# Designing a minibinder against a Serratia YmgB/AriR family protein

A glycine in a helix has no side chain to shield its backbone, so a partner can lie unusually close. One such glycine marks the site on our target, a Serratia protein of the YmgB/AriR family of biofilm development regulators.

Target sequence: MRADSLSQDEIHKLKSIELIIGHCVVILLVKKMRISAENILSQIVIEMESTPDEDKFKLYRAALEFLGTNSKFPSLNNFNTSRK

Starting minibinder, 65 residues: SLSKAEIIERAKKKAREIAAEELGESGIEIEHIIFSKSGDIVYVGVKTSDNNVIFVRIPVKDLED

Computed backbone of the complex, before any changes:
Amino acid sequence: MRADSLSQDEIHKLKSIELIIGHCVVILLVKKMRISAENILSQIVIEMESTPDEDKFKLYRAALEFLGTNSKFPSLNNFNTSRK
Amino acid sequence: SLSKAEIIERAKKKAREIAAEELGESGIEIEHIIFSKSGDIVYVGVKTSDNNVIFVRIPVKDLED
């Protein structure tokens, strides 16, 4: 198995996660809400529950778990971290 | 009729039980609590031993006696 290439299914999943997160960010901006991991996660849940399609539900769940896994950084509580 | 705070505490306890029973994970950390829009479901983000977060879906009805 080639470890340095993504399968077609992995590429599709990553693209779907990207689109879902981006869609949720746009909704938050329209609502004039802060862009935070917590608000994005909550918006993903809202969108996930409004879909009748089980396959789409699974993609929303994957986006939820991706962001939930990758959003807890010690220094990301505000935009003005000491990094740069 | 439970308060939101009581629902959250029961959801954390239930999520730890589910993680132990279904995932074989003990001592997990609760990372996220997310209510559904209607408030009838709570999603609990639990951090597994490989540092991934899995969301456990818990109907609020399962937390009420």
């Amino acid at each position: 198995m080639r470890a340095d290439s993504l399968s077609q299914d992995e590429i599709h999943k990553l693209k779907s996660i990207e689109l879902i997160i981006g869609h949720c960010v746009v909704i938050l901006l329209v609502k004039k809400m802060r862009i935070s991991a917590e608000n994005i996660l909550s918006q993903i849940v809202i969108e996930m529950e409004s879909t009748p399609d089980e396959d789409k539900f699974k993609l929303y769940r994957a986006a939820l778990e991706f962001l939930g896994t990758n959003s807890k950084f010690p220094s990301l509580n505000n935009f003005n971290t000491s990094r740069k | 009729s439970l308060s939101k705070a009581e629902i959250i505490e029961r959801a954390k306890k239930k999520a730890r039980e589910i993680a132990a029973e279904e995932l074989g994970e003990s001592g997990i950390e609760i990372e996220h609590i997310i209510f559904s829009k209607s408030g009838d479901i709570v999603y609990v983000g639990v951090k597994t031993s490989d540092n991934n977060v899995i969301f456990v879906r818990i109907p609020v009805k399962d937390l009420e006696d």

All structures and binding effects here are computed rather than measured, and they may be mistaken.

The binder lays its strands against the target's helices. Binder H32 rests on target L41 and the glycine, G68, and hydrogen-bonds to the glycine's backbone. Binder I34, K37 and Y43 cover the target's stretch from L41 to E49, while binder V53, I54 and F55 follow its stretch from R61 to T69.

Each variant is made from the best design so far, called the template. Substitutions are always in the binder.

## The aromatic residues of strands 2 and 3

Modeling suggests that, with F35S and F55V, the binder loses much of its affinity. On strand 3, F55 lies against target L64, E65 and G68. Valine keeps the backbone hydrogen bonds but no longer reaches G68. On strand 1, S35 trades a glancing contact with target V45 for target N78 and F79. The binder shifts, and its H32 also leaves the glycine. Either substitution could be responsible.

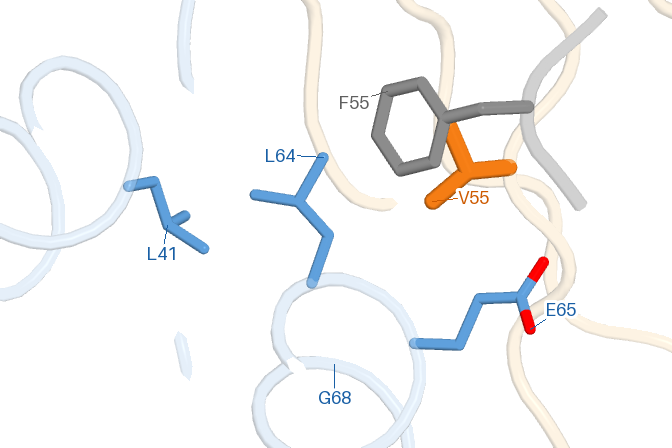
F55V, with the old side chain in gray, the new one in orange, and target L41, L64, E65 and G68 in blue. Throughout, dashed lines are the polar contacts of just the one model drawn; only those that persist from model to model count as bonds in the text.

Next to the template, the S36N/Y43W variant is predicted to bind better. On strand 2, tryptophan gives up tyrosine's contact and hydrogen bond with target E49, keeps target V45 and M48, and reaches target F57 and R61. Its broader ring plausibly buries more nonpolar surface. Meanwhile, the binder's loop residue N36 settles against E49. Both substitutions enter the template.

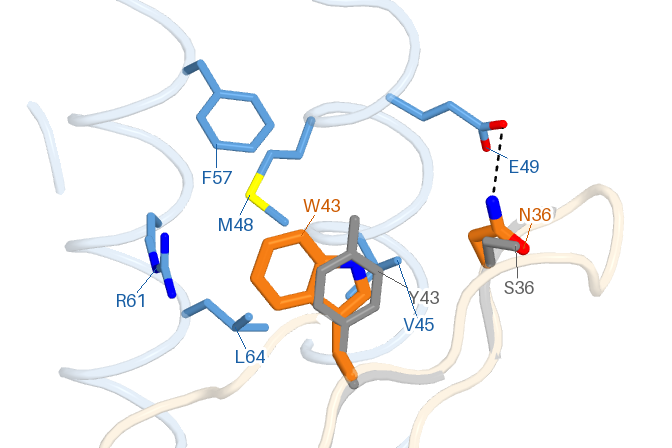
Y43W and S36N with target V45, M48, E49, F57 and R61.

## Strand 1 and its aromatic neighbors

By the model's reckoning, I34L/W43I is a far weaker binder than the template. I34 normally sits against target L41, S42 and V45. Here the binder docks differently, with L34 on target V45, L76 and F79, and I43 on target F73. Losing the broad ring may undo the original fit, although leucine's different branching could also matter.

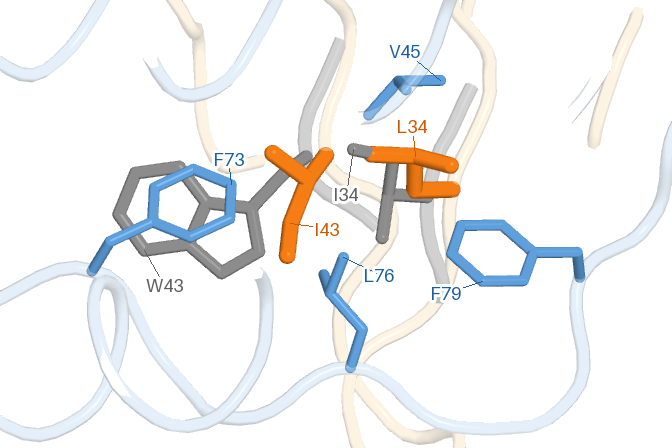
I34L and W43I with target V45, F73, L76 and F79, the old binder laid onto the new pose.

Variant I34W/W43F is predicted to be strongly affinity-lowering. The model finds no reliable placement for it, so there are no new contacts to read. Tryptophan may be too bulky for isoleucine's place on the helix, while phenylalanine offers less surface than W43.

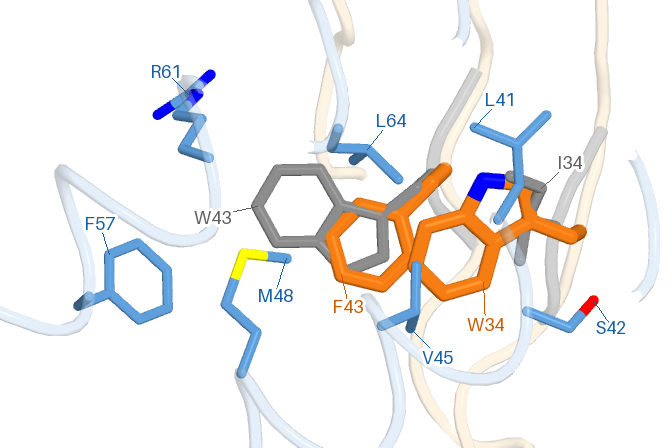
I34W and W43F overlaid on the earlier pose, with target L41, V45, M48 and F57.

Modeling suggests that I34F with F55L costs the binder a great deal of affinity. Both positions stay hydrophobic, yet the binding arrangement becomes uncertain. Shape probably matters as well as greasiness: a ring may crowd target L41 and V45, and leucine may cover target L64 and E65 poorly.

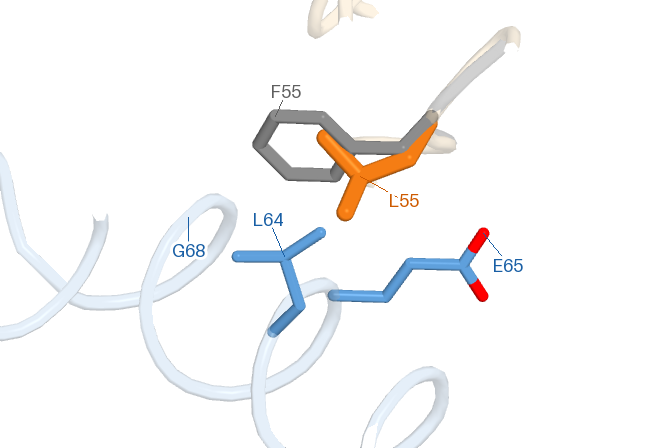
F55L overlaid on the earlier pose, with target L64, E65 and G68.

## Around the helical glycine

Compared with the template, H32L/V53A is expected to bind far worse. A53 preserves valine's packing on target G68 and T69 and its backbone hydrogen bond to T69. L32, however, leaves G68 and lies against target L41, F73 and L76, and binder E31 loses its salt bridge to target K72. The contacts point toward position 32, without clearing the smaller alanine.

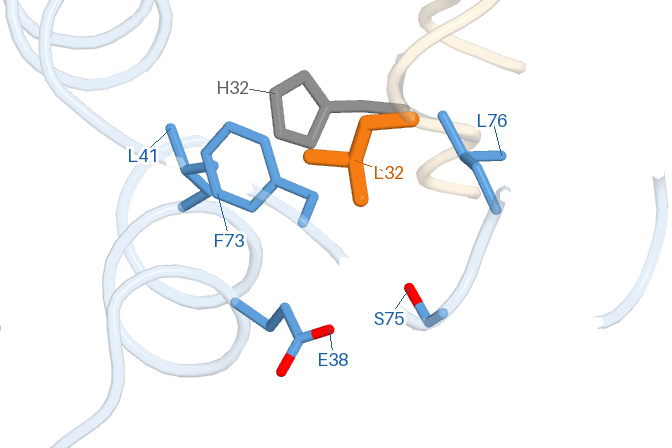
H32L with target L41, F73 and L76, the old binder laid onto the new pose.

By the model's reckoning, H32F/I54V is about as good a binder as the template, which stays unchanged. Phenylalanine cannot make histidine's hydrogen bond, but it still covers target L41 and G68. V54, like isoleucine, only grazes target E65. Set beside the leucine result, this suggests that a flat ring against the glycine matters more than the hydrogen bond.

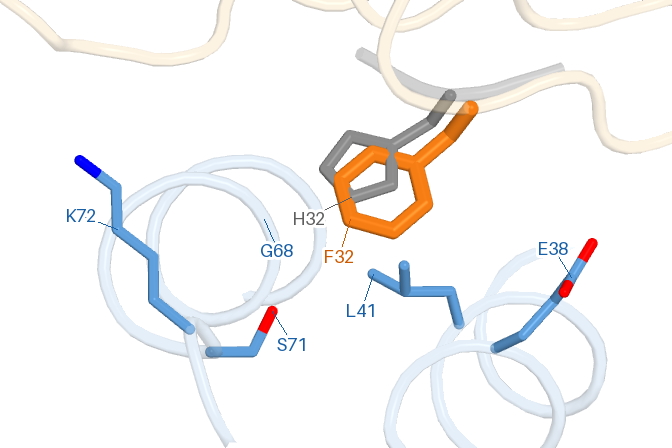
H32F with target L41, G68 and K72.

## The loop after strand 1, and strand 3

Variant N36S/N51G is predicted to be affinity-preserving and is not adopted. Restoring serine loosens the contact with target E49, while position 51 remains at the fringe of target T69. Since N36 appears dispensable, the earlier gain probably owes more to W43.

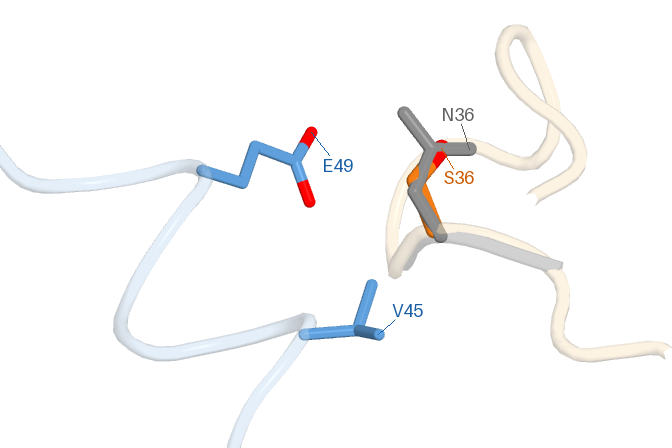
N36S with target V45 and E49.

Modeling suggests that affinity falls steeply upon K37R and F55W. In the loop, arginine loses lysine's contact with target I46. W55 reaches target L41 and bonds to the backbone of target L64, but drops the backbone hydrogen bond to target E65. Binder H32 also stops packing against the glycine, so the larger ring may be disturbing its neighbors.

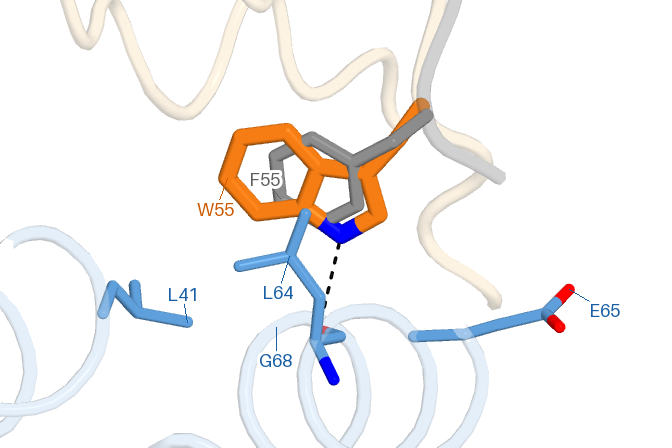
F55W with target L41, L64, E65 and G68.

Next to the template, N52L/I54L is predicted to bind about equally well, and it is set aside. Before and after, these strand 3 positions merely brush target T69 and E65, respectively. Leucine presumably gains little where there is so little surface to bury.

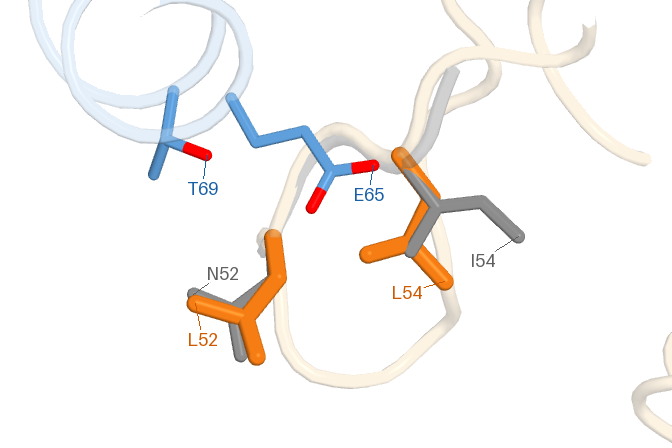
N52L and I54L with target E65 and T69.

By the model's reckoning, I54V/F55N is a much weaker binder, with no dependable docking geometry. I54V was tolerated alongside H32F, so suspicion falls on F55N. A small polar amide is likely a poor replacement for a ring lying on target L64 and the nonpolar part of E65.

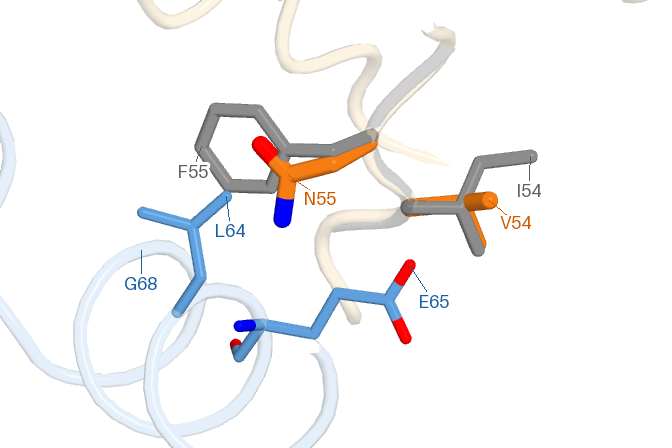
F55N and I54V overlaid on the earlier pose, with target L64, E65 and G68.

Variant V53H/F55Y is computed to be sharply affinity-lowering. Both new residues keep the old contacts, and Y55 also touches target G68, so their own contacts do not explain the loss. Elsewhere, binder H32 lets go of G68 and binder E31 loses its salt bridge to target K72. Added bulk on strand 3 may displace strand 1.

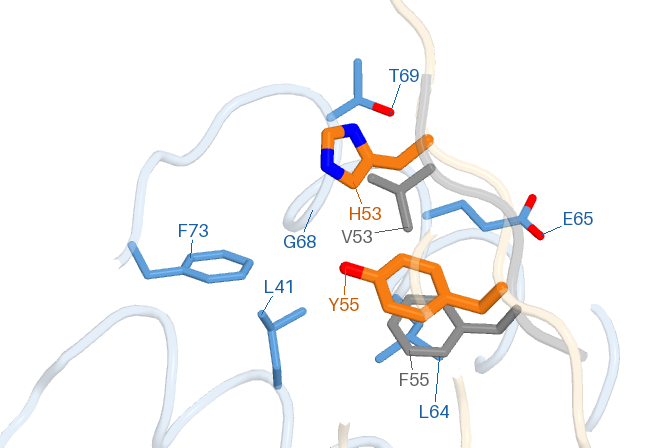
F55Y and V53H with target L64, E65, G68 and T69.

## Charged side chains across the sheet

Modeling suggests that, with I34K and N36H, the binder loses substantial affinity. Lysine abandons isoleucine's largely nonpolar patch for a salt bridge with target E38, and H36 no longer rests on target E49. The binder shifts, pulling its H32 off target L41 and G68. The new ion pair apparently cannot repay the lost packing.

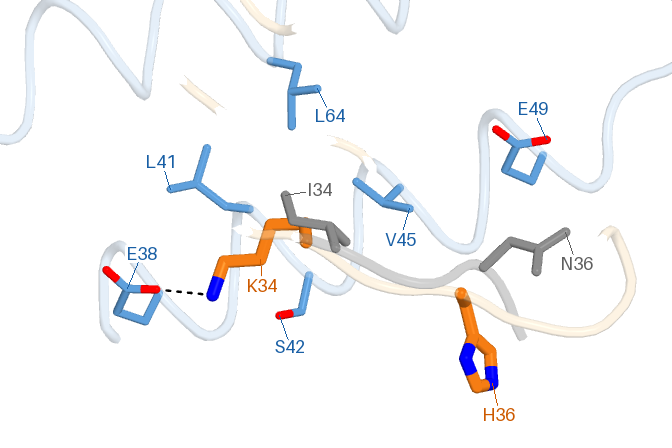
I34K and N36H with target E38, L41, V45 and E49.

Against the template, K47R/I54R is predicted to bind better. On strand 2, K47 has no lasting target contact, whereas arginine lies against target T69 and hydrogen-bonds to its backbone. Its long reach and hydrogen-donating tip suit an accessible carbonyl. R54 still only skims target E65, though their opposite charges could help, so the credit cannot be divided. The gain comes despite loss of the salt bridge from binder E31 to target K72. Both arginines join the template.

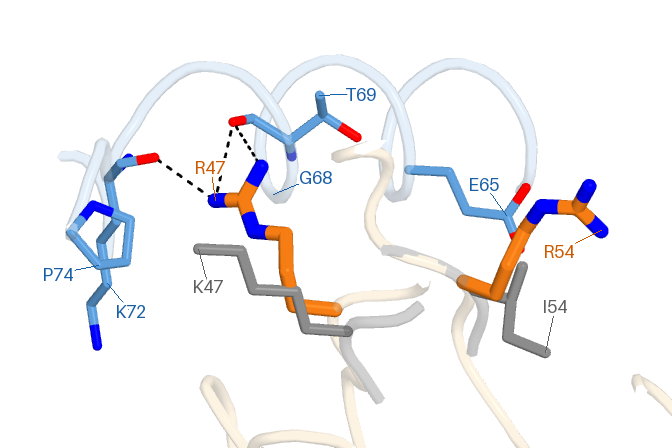
K47R and I54R with target E65, G68, T69 and K72.

By the model's reckoning, K37I/F55K is far weaker than this new template, and it cannot be placed with confidence. K37 by now hardly meets target I46, making F55K the likelier cause. Even with target E65 nearby, a flexible, charged chain seems unable to replace the ring's packing.

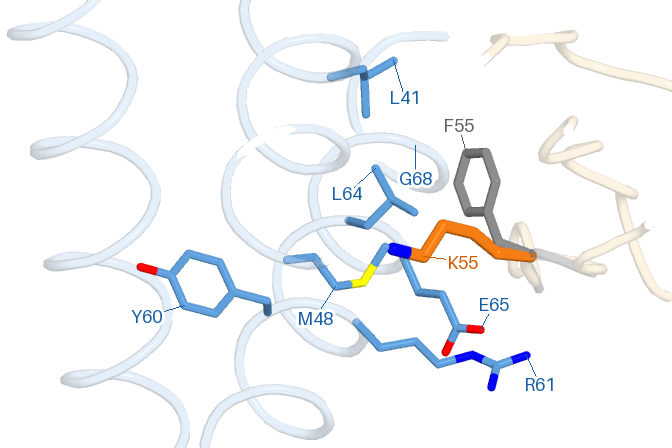
F55K overlaid on the earlier pose, with target R61, L64, E65 and G68.

Variant E31D/N52Q is predicted to be affinity-preserving, leaving the template as it is. The shorter aspartate loses faint contacts with target G68 and K72, and Q52 stays marginal to target T69. Binder R47 adds a hydrogen bond to the glycine's backbone without evident benefit. Both substituted positions look peripheral.

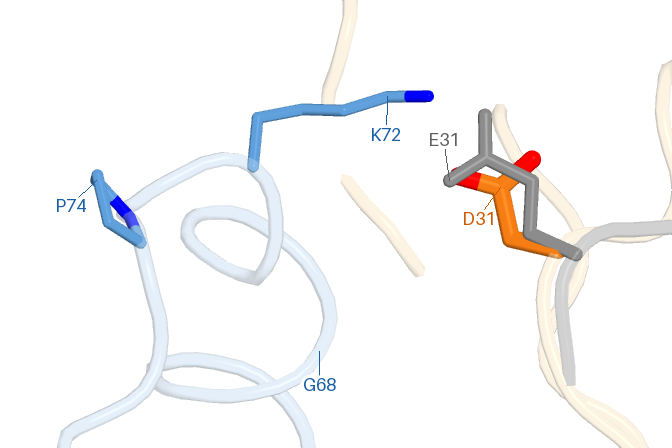
E31D with target G68, K72 and P74.

## The patch around target V45

Modeling suggests a large loss of affinity upon I34W and N36R. In the template, I34 fits against target L41, S42 and V45, and N36 now hydrogen-bonds to target E49. The variant yields no trustworthy complex. Arginine could in principle pair with E49, and the recurrence of I34W in a poor variant points toward crowding at position 34.

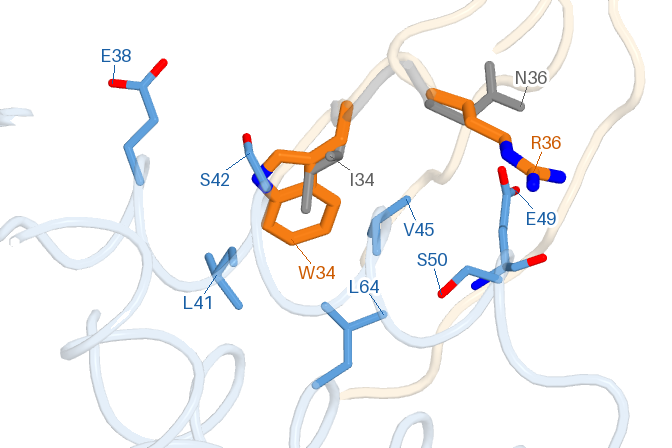
I34W and N36R overlaid on the earlier pose, with target L41, S42, V45 and E49.

Next to the template, I34V/I41V is expected to bind about equally well and is not carried forward. V34 keeps isoleucine's contacts with target L41, S42 and V45, while binder V41, on strand 2, comes just within reach of target E49. Valine and isoleucine both branch at the beta carbon, a compact shape that favors strands and may suit this patch.

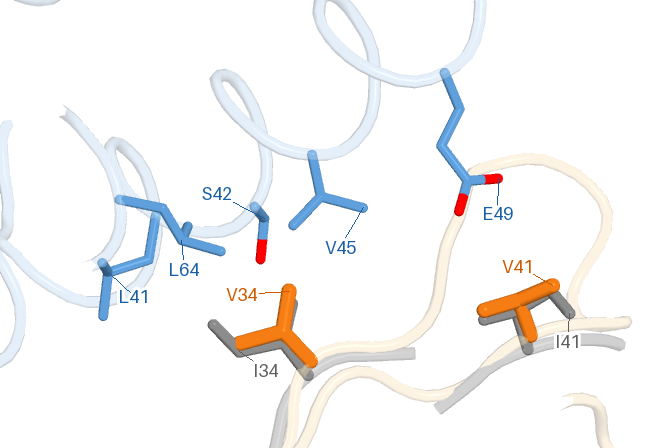
I34V and I41V with target L41, S42, V45 and E49.

By the model's reckoning, A19V/I34V also roughly matches the template, which is retained. Position 19, in the binder's helix, makes no persistent target contact as either residue. V34 again holds the same patch, supporting the inference that isoleucine's extra carbon is dispensable.

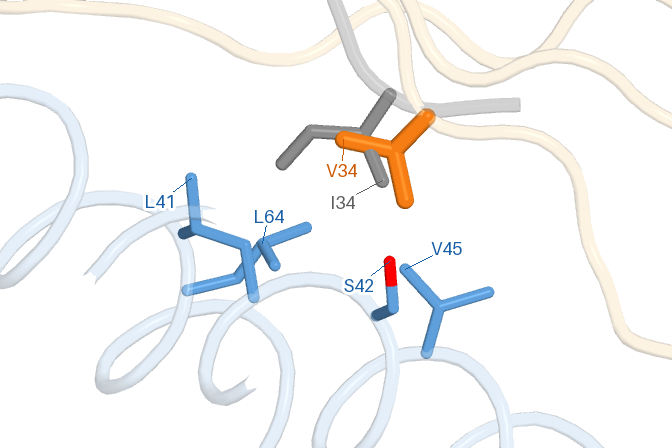
I34V with target L41, S42, V45 and L64.

## The whole interface

The best design carries S36N, Y43W, K47R and I54R. It is predicted to bind better than the starting design, and its interface is modeled with confidence.

Final sequence: SLSKAEIIERAKKKAREIAAEELGESGIEIEHIIFNKSGDIVWVGVRTSDNNVRFVRIPVKDLED

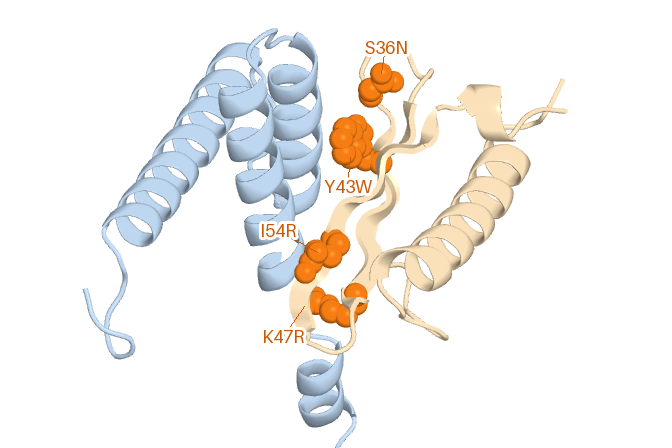
The final complex, with the target in pale blue, the binder in pale orange, and side chains that differ from the start as orange spheres.

The predictions favor a closely fitted, mostly nonpolar center, though paired substitutions make each preference an inference. Binder position 34 suits isoleucine or valine against target L41, S42 and V45. Position 55 suits phenylalanine over target L64 and E65, and position 32 a flat ring, histidine or phenylalanine, against target G68. Tryptophan is favored at 43, spanning target V45, M48 and F57, and valine at 53, where the backbone bonds to target T69.

Around this center, the predictions favor the arginine pair at binder positions 47 and 54, with R47 reaching the target's backbone. Position 36 accepts asparagine or serine, and positions 31, 51 and 52 tolerate the changes tried. What the predictions argue against is putting bulk, charge or different branching at 34, removing the ring at 32, shrinking W43, or replacing F55, even with another aromatic residue.